The starting design is a 78-residue minibinder that lays its first helix against small ribosomal subunit protein uS10. All structures and binding outcomes here are computed predictions, with nothing measured in an experiment.

Target: MKLRIFFKSFDKQKINFISQNLRKFLITKNYSVSGIIALPIKIKKFCVLRSPHVNKDSREHLEIRSYKQFMDVTTESLAIFNALLNFQIPAEVASSIKIL

Starting design: HESREERREREKRRKILRALVKIVNPKLQIQYYRRQQEYVRKHYKGAERILRALEREIEKNQRKLRRYKRELERIEAQ

Co-folded model of the target and the binder:
């Protein structure tokens, strides 16, 4: 079976760190792992408070950059699911999986 | 050449695998939102609206997890 593992974060350094570390971990466990592919950055812009009566410093145009990466794992073992659930992920990174 | 029994077992195993992927994703989301709650509690005071929003996301994923676990149980009982 082939799984695609996604990482999503607002922190570029953390997403690169965790994706590389997971890939190294899985290779050490003898999984067949693809290279890491970075998806286009998503930018979300919004306006916060035009008239700051309570907090003046919160009136501004904000942009949030969302980074997303994935890698593919080919394996016949169901142990991959436990490895993913037990892998330590920092608070800034969200993960998900898709079966291909 | 695959026998009829081997085909049935392979098809059931595929159903189980798809159901397991459905279960793992809400578990990953719950872990993520709980880490976010811990971060917010540690670094911010009075962030009750944010904590409640995160709790609602956890509850959504807990409902998904229960639904997909029941789906897996039905597949295994076949």

Binder residues L17, L20, V21, V24 and L28 cover a hydrophobic patch that includes target M1, L78, F81, L85, I97 and I99. Binder N25, Q29, Q31, R35 and Q36 hydrogen-bond to the target's backbone, while binder Y32 rests against target V93 and A94.

Each candidate is built from, and compared with, the best design so far, called the reference. Residues belong to the binder unless marked as the target's.

## Candidate 1

Q: Do R4E and K27I bring about stronger binding than the reference's?

A: No; predicted binding is about the same. Isoleucine leans on target L85 as lysine did, suggesting that this contact needs no positive charge. Position 4 stays off the target, and Q31 loses its backbone hydrogen bond to target L85. Neither swap is kept.

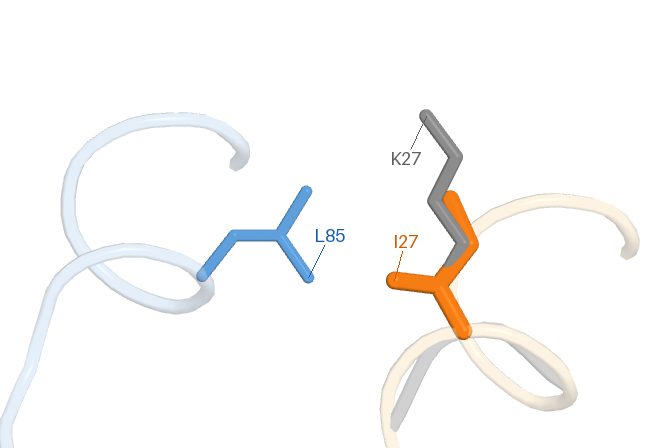
K27I beside target L85, with the old side chain gray, the new one orange and the target blue. The close-ups each come from a single predicted structure, whose polar contacts are dashed; the discussion ignores those that don't recur across predictions.

## Candidate 2

Q: Would the binder bind better or worse after K27E and Q31M?

A: Far worse, by prediction, and both are dropped. K27 and Q31 both engage target L85 in the reference, but this candidate cannot be placed reliably. Methionine cannot replace glutamine's hydrogen bond, and glutamate reverses a charge; either might be responsible.

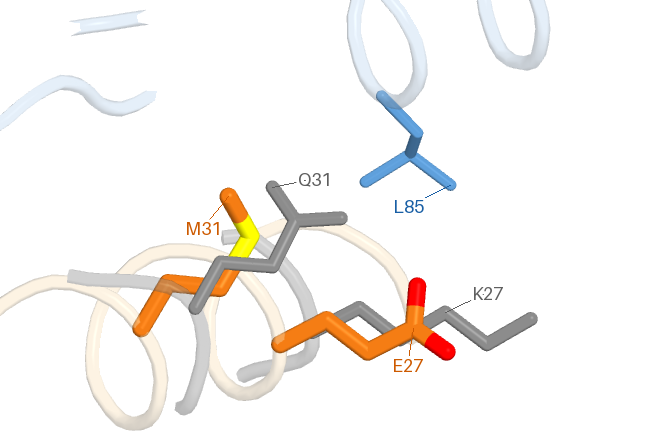
K27E and Q31M with target L85.

## Candidate 3

Q: With V21L and R35Q, would you call the result a stronger or weaker binder?

A: Much weaker, as computed, so the reference stands. V21 normally nestles against target F81, I97 and I99, while R35 bonds to the backbone of target I89 and V93. Leucine may crowd the patch, or glutamine may lack arginine's reach, but no dependable bound structure emerges to tell.

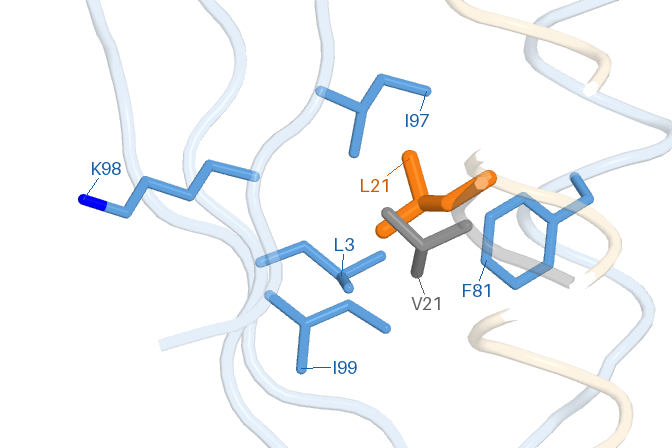
V21L among target L3, F81, I97 and I99.

## Candidate 4

Q: Does the Q31R, Y32G variant retain, exceed or fall short of the reference's binding?

A: It is predicted to fall far short and is discarded. R31 keeps the backbone bond to target L85 and adds target F87. However, G32 gives up tyrosine's packing against target V93 and A94, and R35 loses its packing on target I89 and its bond to target V93. Glycine may also loosen the helix.

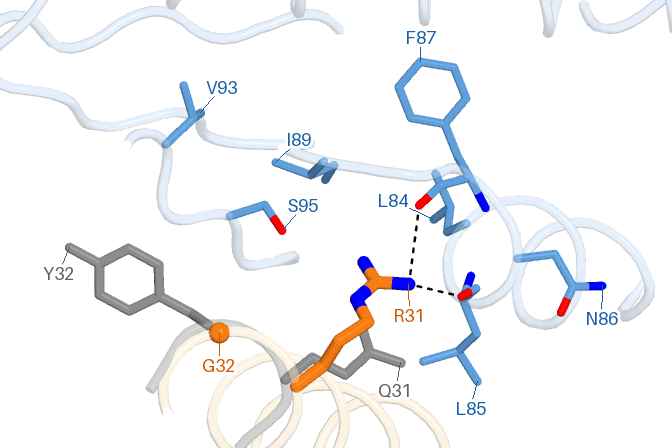
Q31R and Y32G near target L85, F87, I89 and V93.

## Candidate 5

Q: Is binding lost with Y32H and Y39R?

A: No, predicted binding improves, and this becomes the reference. H32 stays against target A94 and hydrogen-bonds to the backbone of target V93, which R35 releases. Where Y39 had no lasting contact, R39 touches target A91 and forms a salt bridge with target E92. Both swaps plausibly suit this loop, with its accessible backbone and negative charge, though their contributions cannot be separated.

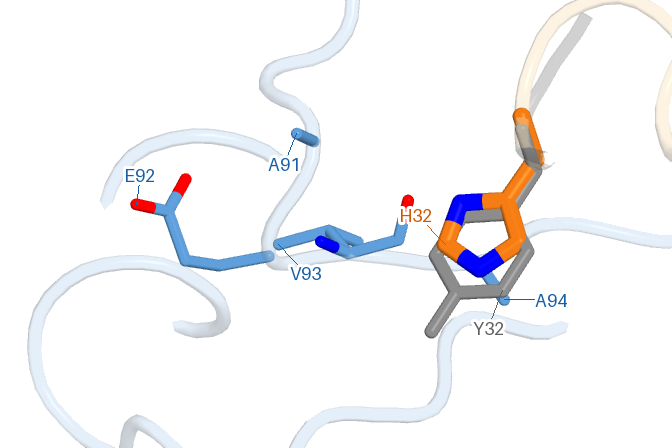
Y32H beside target A91, E92, V93 and A94.

## Candidate 6

Q: Given L17I and L20P, would the binder hold the target more firmly?

A: No, far less firmly in the prediction, and neither is kept. In the reference, L17 meets target M1 and L20 covers target L78 and F81; the candidate has no trustworthy placement. Proline lacks the backbone NH that a helix relies on, making it the likelier culprit, although L17I may contribute.

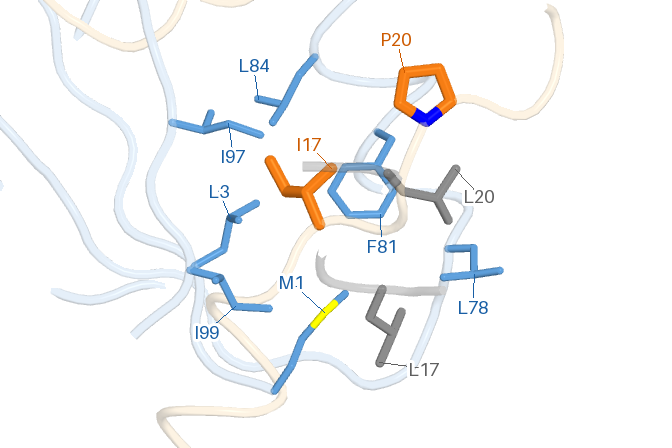
L17I and L20P laid onto the earlier design's pose, near target M1, L78 and F81.

## Candidate 7

Q: Do K27M and H32G strengthen binding?

A: No, modelled binding weakens sharply, leaving the reference unchanged. M27 preserves the contact with target L85. G32 loses histidine's hold on target V93 and A94 and only grazes target A91, while L28 parts from target S96. Both candidates with G32 fare badly, suggesting that a side chain matters here.

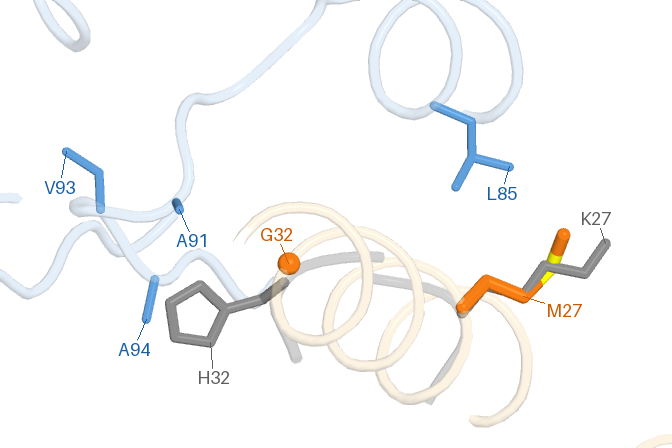
H32G and K27M with target L85, A91, V93 and A94.

## Candidate 8

Q: Is binding better or worse after R13G and L20A?

A: Worse, as predicted from the structure, so both are set aside. G13 loses arginine's hydrogen bond to the backbone of target E76. A20 still reaches target F81 but no longer target L78. Either the missing bond or the thinner hydrophobic cover could explain the decline.

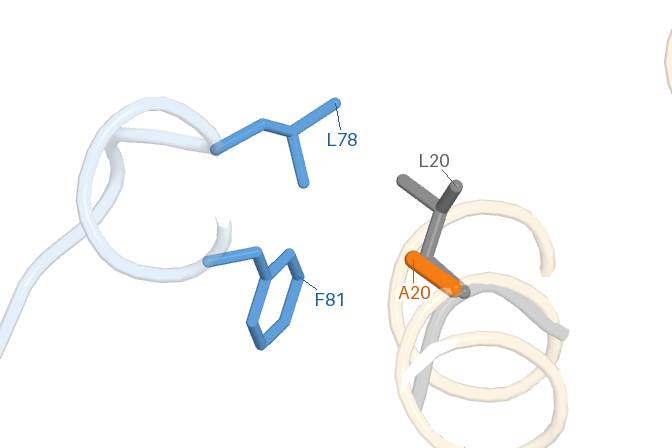
L20A beside target L78 and F81.

## Candidate 9

Q: Would L17V and Q36N make a stronger or weaker binder?

A: Stronger, by prediction; both join H32 and R39 in the new reference. V17 touches target I99 as well as target M1, the leucine's only partner in the previous reference. Whereas Q36 just brushed target A91, N36 packs against it and bonds to its backbone. The shorter side chains seem to fit better, but neither is tested alone.

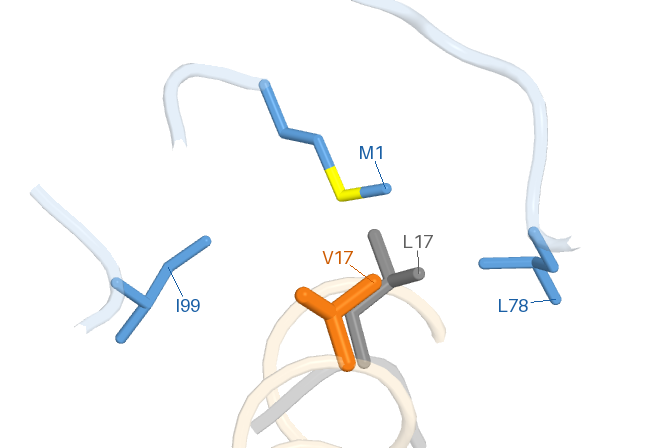
L17V among target M1, L78 and I99.

## Candidate 10

Q: Does the Q31R, E48Q variant match, exceed or trail the reference?

A: Its computed binding trails by far, and it is dropped. R31 bonds to the backbone of target F87 as well as glutamine's partner, target L85. H32 gains a backbone bond to target A91, but R35 stops packing against target I89. Position 48, in the second helix, stays off the target. Extra hydrogen bonds evidently guarantee nothing.

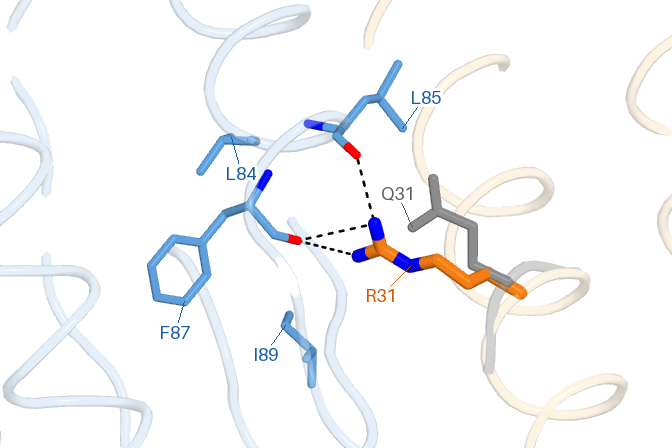
Q31R near target L84, L85, F87 and I89.

## Candidate 11

Q: Is binding lost with Q31R and E57R?

A: No, it is predicted to be roughly preserved, and the reference stays. Contacts shift just as in candidate 10, and position 57 does not engage the target before or after. R31 can therefore be tolerated, and the contacts do not explain the different outcomes.

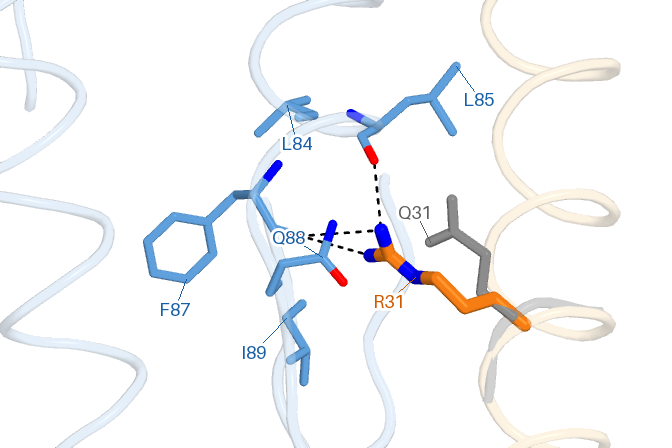
Q31R near target L85, F87, Q88 and I89.

## Candidate 12

Q: Would Q31R and E55Q give the binder a firmer hold?

A: No, the expected hold is far weaker, and neither is kept. R31 again adds a backbone bond to target F87 while R35 loses its packing on target I89. Position 55 has no lasting target contact. Removing glutamate might disturb the binder itself, but the interface leaves the cause open.

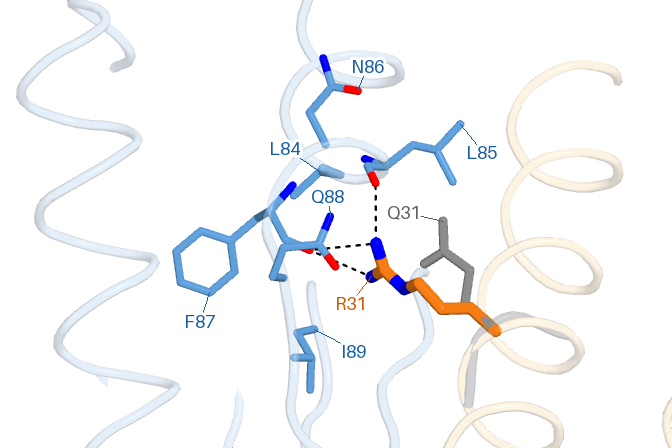
Q31R near target L85, N86, F87 and I89.

## Candidate 13

Q: Do E6A and E11I produce stronger binding?

A: No; predicted binding is close to that of the reference, which stays. Neither position engages the target before or after, which probably explains why these charges are dispensable.

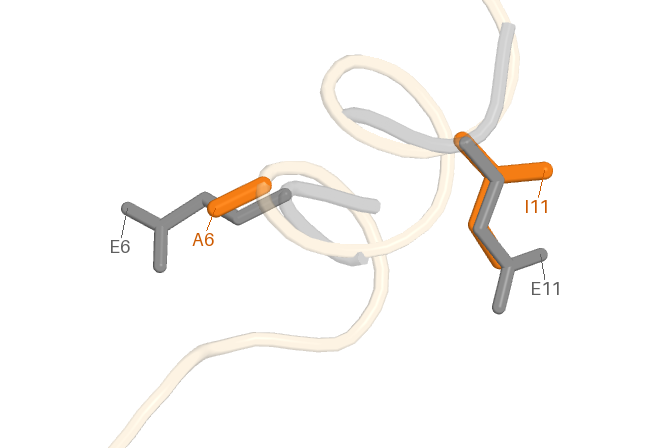
E6A and E11I, with no target residue close enough to draw.

## Candidate 14

Q: Would the binder do better or worse with E5R and L54Y?

A: Neither; modelled binding is similar, and the swaps are not kept. Both positions remain outside the interface. R39 picks up packing against target A91, without evident benefit.

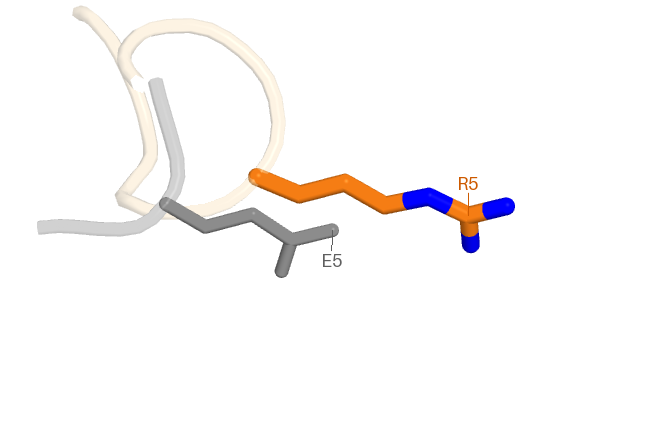
E5R, with no target residue near enough to show.

## Candidate 15

Q: Would you expect a stronger or weaker binder from E6A and E38A?

A: Neither; the prediction is comparable, so the reference stands. Neither the glutamates nor the alanines hold the target, and alanine generally sits comfortably in a helix.

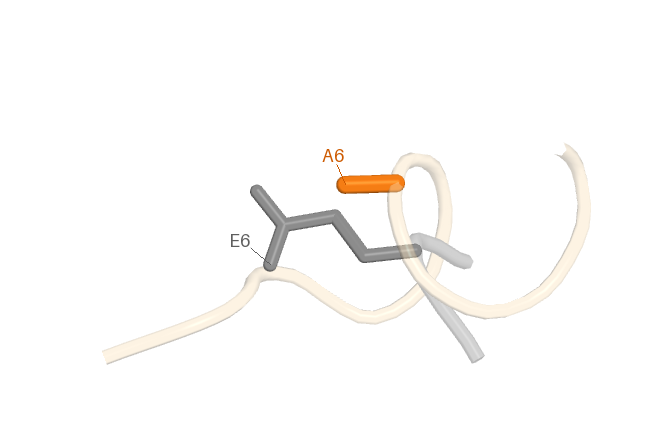
E6A, with no target residue within drawing range.

## Candidate 16

Q: Does the Y44M, K45G variant retain, exceed or fall short of the reference's binding?

A: It falls far short in the prediction and is discarded. Both positions lie in the loop between the binder's helices and make no lasting target contact in either design, so contacts offer no explanation. The swaps may alter how the helices are held together.

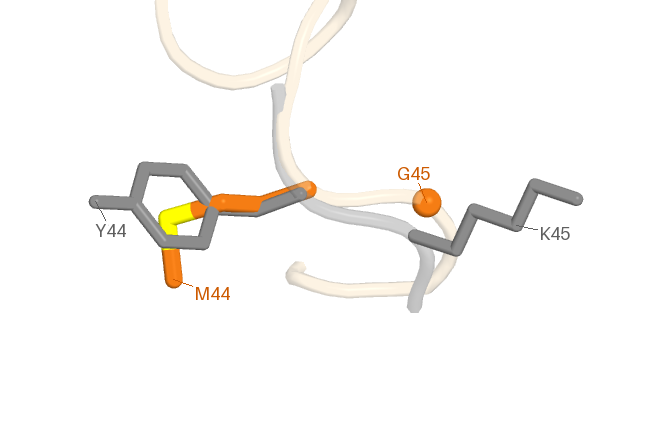
Y44M and K45G, with no target residue close enough to draw.

## What this target wants

The best design is candidate 9, carrying L17V, Y32H, Q36N and Y39R. It is predicted to bind far better than the start, with a confidently modelled interface.

Final design: HESREERREREKRRKIVRALVKIVNPKLQIQHYRRNQERVRKHYKGAERILRALEREIEKNQRKLRRYKRELERIEAQ

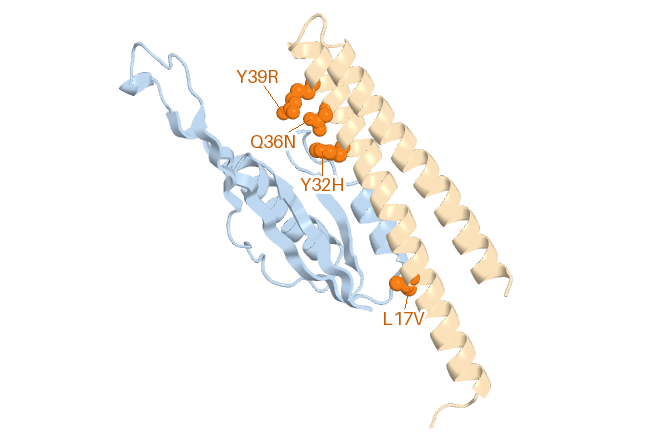
The final complex, with the target pale blue, the binder pale orange and side chains that differ from the start as orange spheres.

The predictions favor an intact helix with a hydrophobic stretch followed by a polar one. V17, L20, V21, V24 and L28 cover the patch around target F81, L85 and I97. At its edge, position 27 accepts lysine or isoleucine.

The polar side chains mostly address the target's backbone: R13 bonds to target E76, N25 to target I97, Q29 to target S95 and Q31 to target L85. Along the target's loop from I89 to V93, the favored set is H32, R35 and N36 for hydrogen bonding, with positively charged R39 opposite target E92.

The predictions argue against glycine or proline at contact positions, trimming L20, and the pairs V21L with R35Q, K27E with Q31M, and Y44M with K45G. Q31R never accompanies an improvement despite its added bond. Because every candidate pairs its swaps, advice on any single position remains an inference.